The target was the antitoxin Xre/MbcA/ParS-like toxin-binding domain-containing protein from Piscinibacter gummiphilus.

Target sequence: MLAQWSRPIILSKIDDRNERMTMRRRMMREIADLAYQLEADRLKAKRWLAGRQLPDFGHRTIVEVVCEGDGEQVLRQLEKHQRLI

Starting nanobody, numbered sequentially along the chain: EVQLVESGGGLVEAGGSLRLSCVASGLTFRYYNMAWFRQVPGQEREFVSHISSDGGSTYYADSVKGRFTISRDNAKNAMYLQMNELKPDDTAVYYCAAQAPFDGDVYSESDYDFWGQGTQVTVSS

The predicted pose of the binder on its target:
Amino acid sequence: MLAQWSRPIILSKIDDRNERMTMRRRMMREIADLAYQLEADRLKAKRWLAGRQLPDFGHRTIVEVVCEGDGEQVLRQLEKHQRLI
Amino acid sequence: EVQLVESGGGLVEAGGSLRLSCVASGLTFRYYNMAWFRQVPGQEREFVSHISSDGGSTYYADSVKGRFTISRDNAKNAMYLQMNELKPDDTAVYYCAAQAPFDGDVYSESDYDFWGQGTQVTVSS
Repeated sequence: MLAQWSRPIILSKIDDRNERMTMRRRMMREIADLAYQLEADRLKAKRWLAGRQLPDFGHRTIVEVVCEGDGEQVLRQLEKHQRLI
Repeated sequence: EVQLVESGGGLVEAGGSLRLSCVASGLTFRYYNMAWFRQVPGQEREFVSHISSDGGSTYYADSVKGRFTISRDNAKNAMYLQMNELKPDDTAVYYCAAQAPFDGDVYSESDYDFWGQGTQVTVSS
């Protein structure tokens, strides 16, 4: 394990970017896992994850909603309604 | 509706150059990784090149490395493929494809969610 750096603020900005990407990946994973639990038809769930433009989110795709930081709201609506939205 | 529209294909002599463009609409382009695939009739689609959503990472098939350059302009919602030193073996329909910026496989067509209609490239000897 490498000592993480004597480098200044520039590395901190890189770390912040990497941290946000990790959080977005985790959120997308959670949404996908729940979608597959709620929808027995795996192909239908995959199509929903890839291309569904969500009416309650300004017709953004799930990818767009997650990248803009609103993915938790998608997760909460899935948990509330217990079906693909 | 998400649309990816390729252009710039055509007929060119071996050793020549072409520049392909792909313009996206109906999605927030800067969030997506983009790729070029190509297909010869009767064969599977073949990976050509990939560029990450921010342009920071690029990948190339061995058969095109050093001859092809992928780029993108997120302000114009566009991706490009500069093809130099073209060979008859590069003859194919070229497809633009988009993929979520998460843990997808760069090389597998099944991990790309949106596809263009294709543009024909023909390299004559």

None of these binders was made or tested, so every structure and binding effect is a prediction.

## Trial 1: L27F and Y32W

Both swaps fell in the binder's CDR1 loop. The starting design could not be placed reliably on the target, so Leu27 and Tyr32 had no known partners. The variant was expected to be a stronger binder and became the best design so far. Trp32 rested against the target's Val63, while Phe27 made no consistent contact. Added hydrophobic surface may have helped, but the credit could not be assigned to either swap.

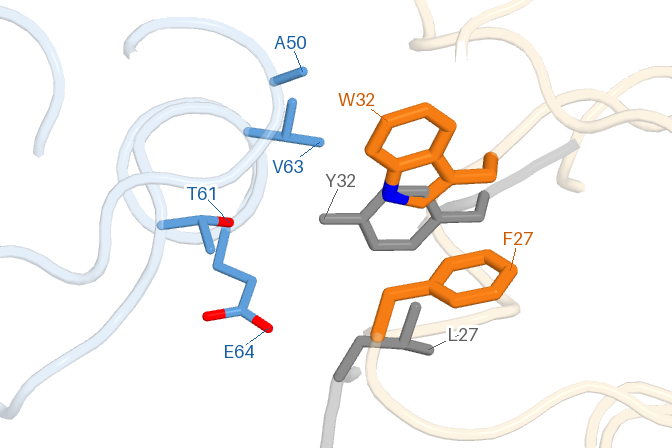
Y32W and L27F near the target's Ala50, Thr61, Val63 and Glu64, with old side chains in gray, new ones in orange and target residues in blue. The close-ups each come from a single predicted structure, whose polar contacts are dashed; the text goes by what most predictions agree on, which may be fewer bonds.

## Trial 2: Y31N

The binder's Tyr31, in CDR1, lay against the target's helical Glu64, Cys67 and Glu68 and hydrogen-bonded to Glu68. With asparagine there, a much weaker binder was expected, and the swap was dropped. The complex no longer had a reliable arrangement. Asparagine can form hydrogen bonds, but it probably lacked the reach and broad face of the ring.

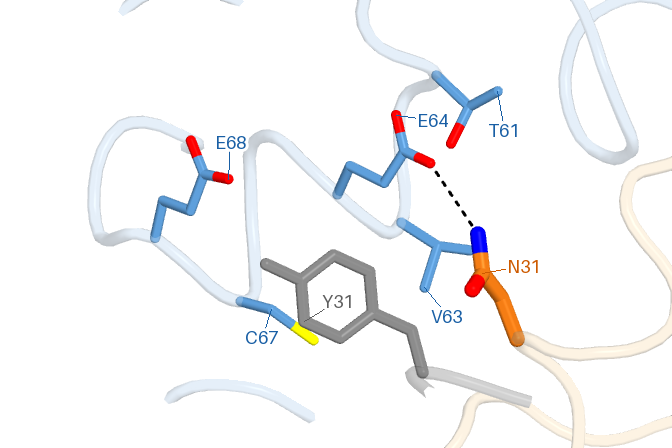
Y31N with the target's Val63, Glu64, Cys67 and Glu68.

## Trial 3: R30Y

Next door in the binder, Arg30 had no lasting contact with the target. The tyrosine variant was expected to be a weaker binder and was discarded. Its position on the target became uncertain. The contacts did not explain this, though arginine's positive charge may have suited the nearby target glutamates.

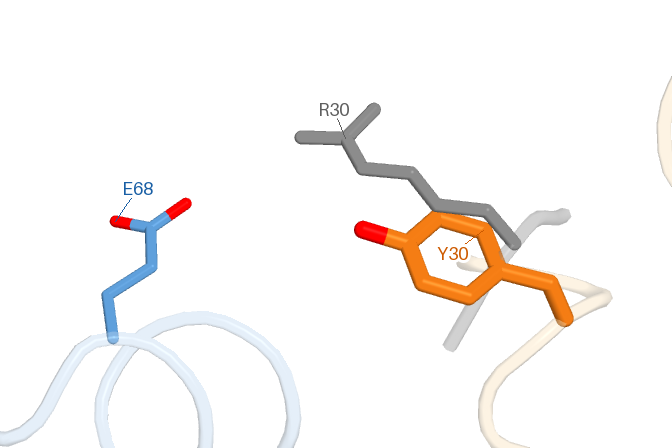
R30Y and the target's Glu68.

## Trial 4: A100I

Ala100, in the binder's CDR3 loop, only grazed the target's Val63. Isoleucine was expected to make a stronger binder and was carried forward. It reached the target's Met28, Leu49, Ala50 and Val63, all nonpolar helix residues. The larger side chain probably filled space that alanine's methyl group had left empty, shielding this patch from water.

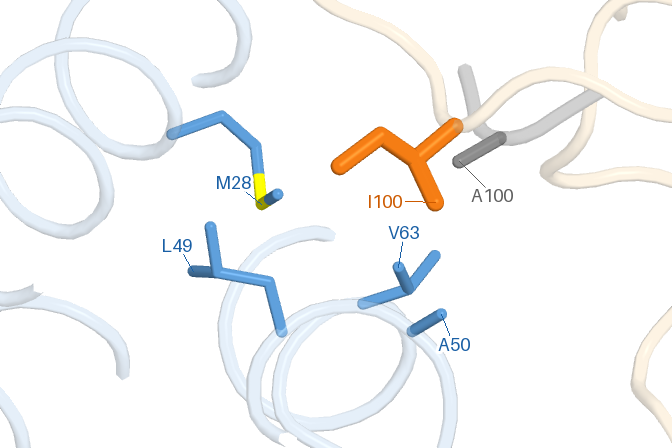
A100I among the target's Met28, Leu49, Ala50 and Val63.

## Trial 5: F102K

The binder's Phe102, also in CDR3, leaned on the target's Met28. Lysine in its place was expected to give a far weaker binder, so phenylalanine stayed. No dependable binding geometry emerged. Aromatic rings pair well with methionine, and the swap likely traded that pairing for an unwelcome positive charge on an arginine-rich stretch of the target.

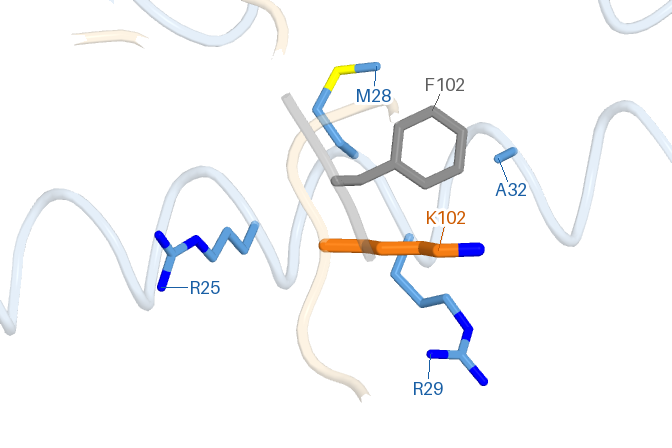
F102K with the target's Arg25, Met28, Arg29 and Ala32.

## Trial 6: P101M and F102W

In the binder's CDR3, Pro101 touched the target's Val63 and Phe102 touched its Met28. Together, the swaps were expected to yield a much weaker binder, and neither was kept. The nanobody lost its defined placement. Removing proline may have loosened the loop, or tryptophan may have been too bulky; this trial could not separate the two.

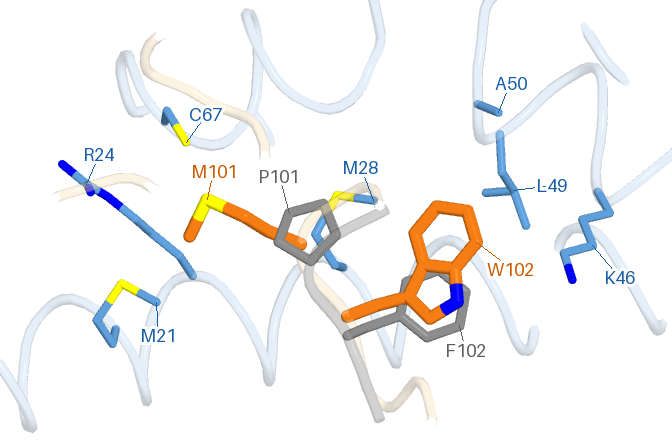
P101M and F102W near the target's Met21, Arg24, Met28, Leu49 and Ala50.

## Trial 7: D113V

Asp113, late in the binder's CDR3, sat against the target's Ala50. A stronger binder was expected with valine, and this became the best design so far. Val113 kept the Ala50 contact, and the binder's Tyr31 regained close contact with the target's Glu68. A carboxylate pressed against a methyl group gives up water for little return, so a nonpolar side chain was probably the better match.

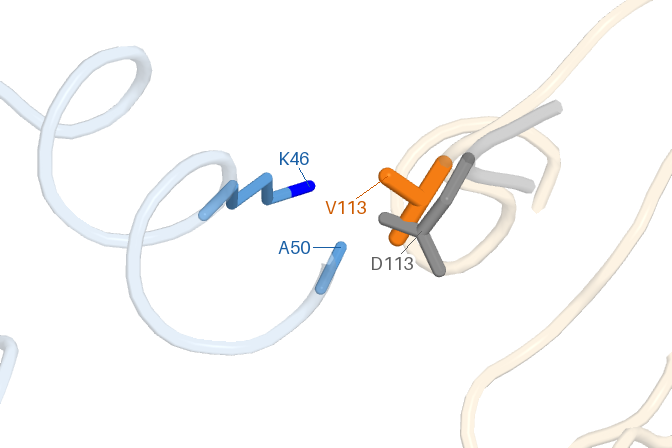
D113V beside the target's Lys46 and Ala50.

## Trial 8: I100V

In the best design so far, the binder's Ile100 rested on the target's Met28 and Leu49. Shortening it to valine was expected to make a weaker binder, and isoleucine remained. Val100 touched the target's Met28 and Val63 but not Leu49. As with alanine, the smaller side chain seemed to fill the hydrophobic patch less completely.

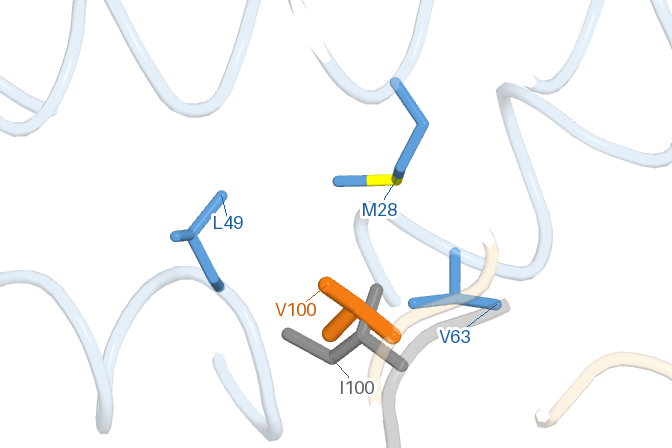
I100V with the target's Met28, Leu49 and Val63.

## Trial 9: F114V

The binder's Phe114, in CDR3, also lay against the target's Ala50. The valine variant was expected to be a far weaker binder and was set aside. Val114 only brushed Ala50, and the binder's Tyr31 no longer nestled against the target's Glu68. Valine was probably too short to replace the ring, and the change at the other loop suggested that the whole binder had shifted.

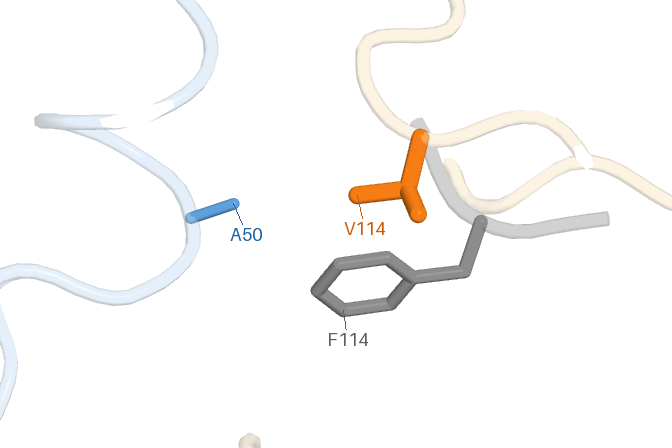
F114V and the target's Ala50.

## Trial 10: Y31M

The binder's Tyr31 now covered the target's Val63, Glu64, Cys67 and Glu68, with its hydrogen bond to Glu68. Methionine led to the prediction of a much weaker binder and was not adopted.

Met31 touched the target's Met21, Val63 and Cys67 but neither glutamate. Elsewhere, the binder's Asp54 gained a salt bridge to the target's Arg25, and its Asp103 met the target's Tyr36. The binder's Thr28, however, lost both its hydrogen bond and its close contact with the target's Glu64. The new interactions apparently could not make up for CDR1 letting go of the glutamates.

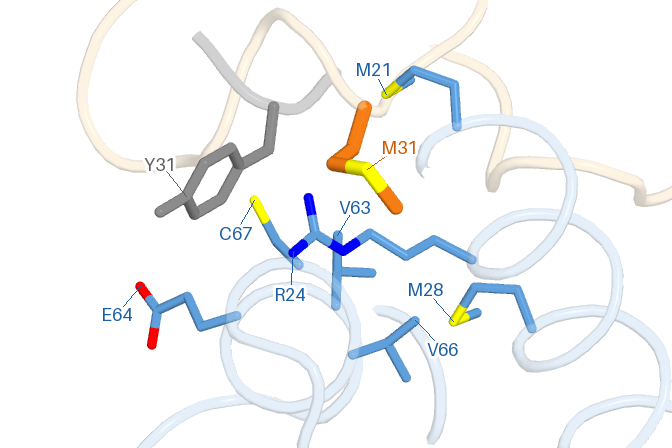
Y31M with the target's Met21, Val63, Glu64 and Cys67.

## Trial 11: Y31K

This swap replaced the same binder tyrosine, with its contacts to the target's Val63, Glu64, Cys67 and Glu68. The lysine variant was expected to be a far weaker binder, so Tyr31 stayed. The complex could not be modelled with confidence. Although lysine could in principle pair with a glutamate, the three replacements together suggested that this site needed a flat ring bearing a hydrogen-bond donor.

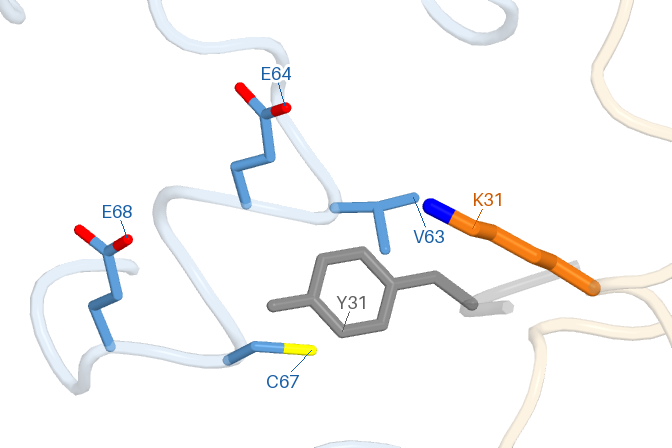
Y31K near the target's Val63, Glu64, Cys67 and Glu68.

## Trial 12: D103E

Asp103, in the binder's CDR3, made only glancing contact with the target's Arg29. With glutamate, the design was expected to be about as strong a binder as before, and aspartate was retained. Glu103 hydrogen-bonded to the target's Tyr36. Such a bond competes with water, and fixing a longer side chain costs flexibility, which may have cancelled any gain.

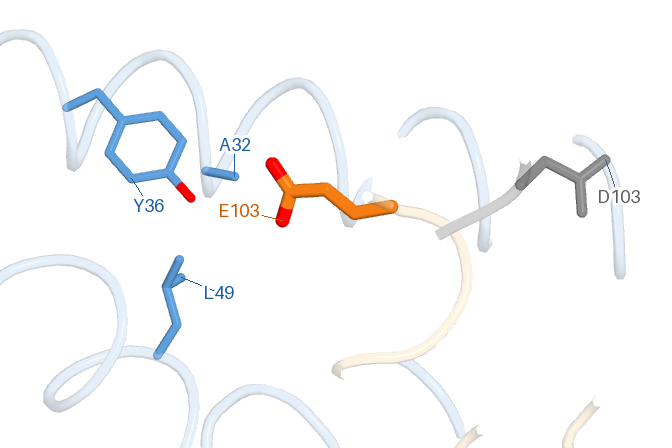
D103E with the target's Ala32, Tyr36 and Leu49, the old binder laid onto the new pose.

## Trial 13: W32Y

The binder's Trp32 lay across the target's Ala50 and Val63, and this swap restored the starting residue. The result was expected to be a stronger binder and became the best design so far.

Tyr32 kept both contacts and added a hydrogen bond to the backbone of Ala50. The binder's Val113 gained contact with the target's Arg47, while its Tyr31 lost touch with Val63. The smaller ring may have fitted more comfortably, with the hydrogen bond a possible bonus. In hindsight, tryptophan may not have been the useful half of the first trial.

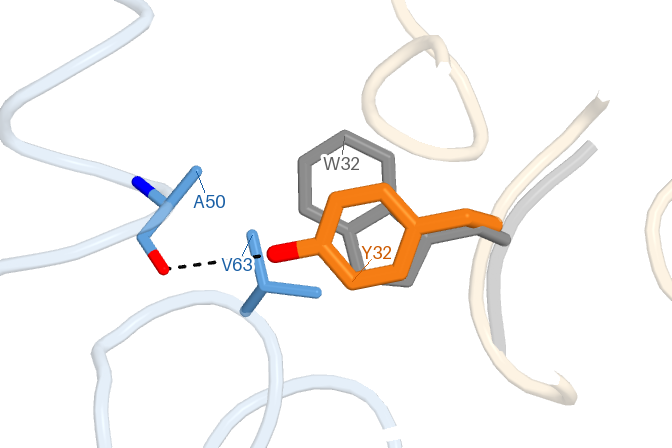
W32Y against the target's Ala50 and Val63.

## Trial 14: F27Y

Phe27, in the binder's CDR1, had no regular partner on the target. Tyrosine was expected to leave binding strength essentially unchanged, and phenylalanine stayed. Tyr27 found no partner either, so its added hydroxyl presumably had nothing to contribute at the interface.

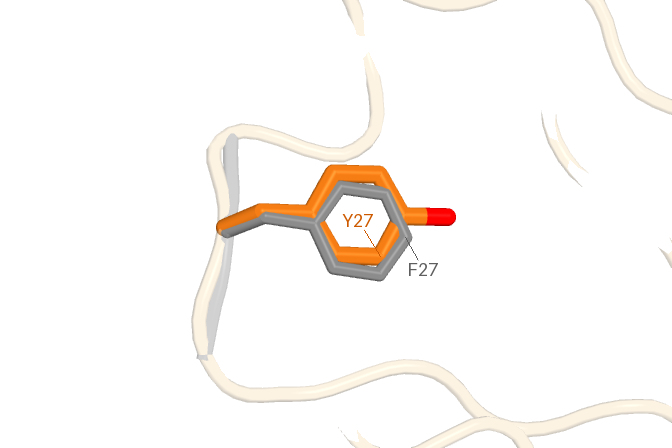
F27Y, with no target residue close enough to be drawn.

## Trial 15: V113E

The binder's Val113 sat against the target's helical Lys46, Arg47 and Ala50. A much weaker binder was expected from the glutamate swap, which was dropped. Glu113 still touched Lys46 and Ala50 and even formed a salt bridge with Lys46, but it lost Arg47. As with the original aspartate, the likely cost was holding a charge against nonpolar surface, here Ala50 and the hydrocarbon part of the lysine.

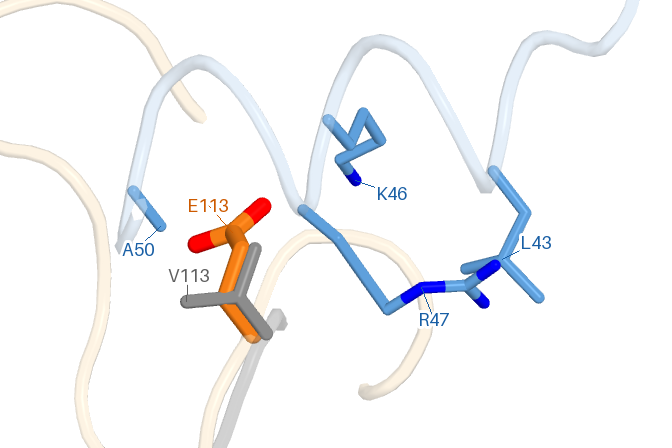
V113E with the target's Leu43, Lys46, Arg47 and Ala50.

## Trial 16: Y32F and V113I

The binder's Tyr32 touched the target's Ala50 and Val63 and hydrogen-bonded to the Ala50 backbone, while its Val113 touched the target's Lys46, Arg47 and Ala50. The double variant was expected to be a binder of similar strength, and neither swap was carried forward.

Phe32 kept both nonpolar contacts without the hydrogen bond, and Ile113 touched only Lys46. This suggested that the ring at position 32 mattered more than its hydroxyl, although one swap could have offset the other.

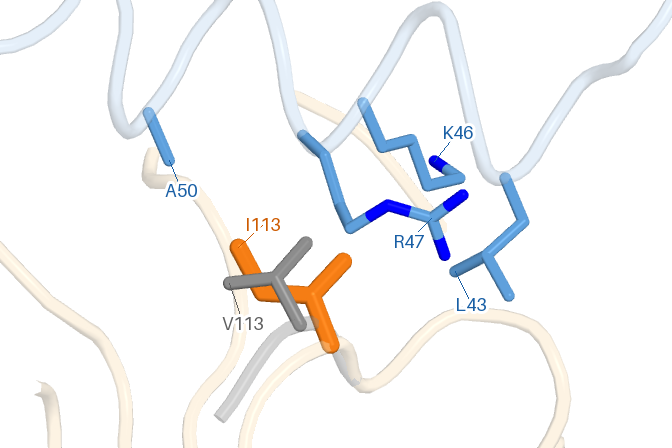
V113I beside the target's Leu43, Lys46, Arg47 and Ala50.

## Trial 17: Y32R

The binder's Tyr32 still bridged the target's Ala50 and Val63, with its hydrogen bond to the Ala50 backbone. Arginine there was expected to produce a far weaker binder, and tyrosine was kept. No trustworthy placement remained. A flexible, charged side chain probably suited this nonpolar spot much less than any of the aromatic rings had.

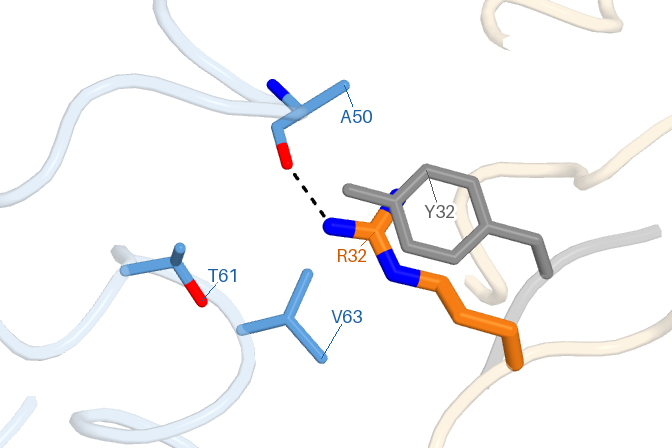
Y32R near the target's Ala50, Thr61 and Val63.

## The final design

The best design overall came from trial 13 and carried L27F, A100I and D113V, with Tyr32 restored. It was expected to be a far stronger binder than the start, and its interface was modelled with confidence.

Final sequence: EVQLVESGGGLVEAGGSLRLSCVASGFTFRYYNMAWFRQVPGQEREFVSHISSDGGSTYYADSVKGRFTISRDNAKNAMYLQMNELKPDDTAVYYCAAQIPFDGDVYSESDYVFWGQGTQVTVSS

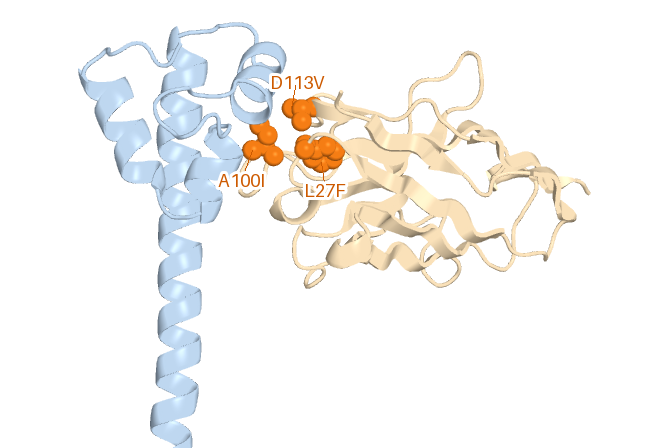
The whole final complex, with the target in pale blue, the binder in pale orange and side chains that differ from the start as orange spheres.

## What the predictions favored

In the binder's CDR1, the predictions favored tyrosine at position 31, lying along the target's Glu64, Cys67 and Glu68 and hydrogen-bonding to Glu68, with the binder's Thr28 bonded to Glu64. Position 32 called for an aromatic ring over the target's Ala50 and Val63, preferably tyrosine rather than tryptophan. Arginine was preferred to tyrosine at position 30, despite making no steady contact.

In CDR3, the predictions favored nonpolar side chains of sufficient size. In the final model, the binder's Ile100 and Pro101 met the target's Val63, and its Phe102 lay against the target's Met21, Arg24, Arg25 and Met28. The binder's Val113 covered the target's Lys46, Arg47 and Ala50, and its Phe114 also rested on Ala50. The binder's Asp103 and Asp111 formed salt bridges with the target's Lys46, and Asp103 hydrogen-bonded to its Tyr36.

The changes to avoid were charges at binder positions 32, 102 and 113, smaller side chains at 100 and 114, loss of the tyrosine at 31, and the combined replacement of Pro101 and Phe102. A new salt bridge or hydrogen bond did not by itself bring stronger predicted binding, and a good fit against the target's nonpolar helix surfaces appeared to matter more.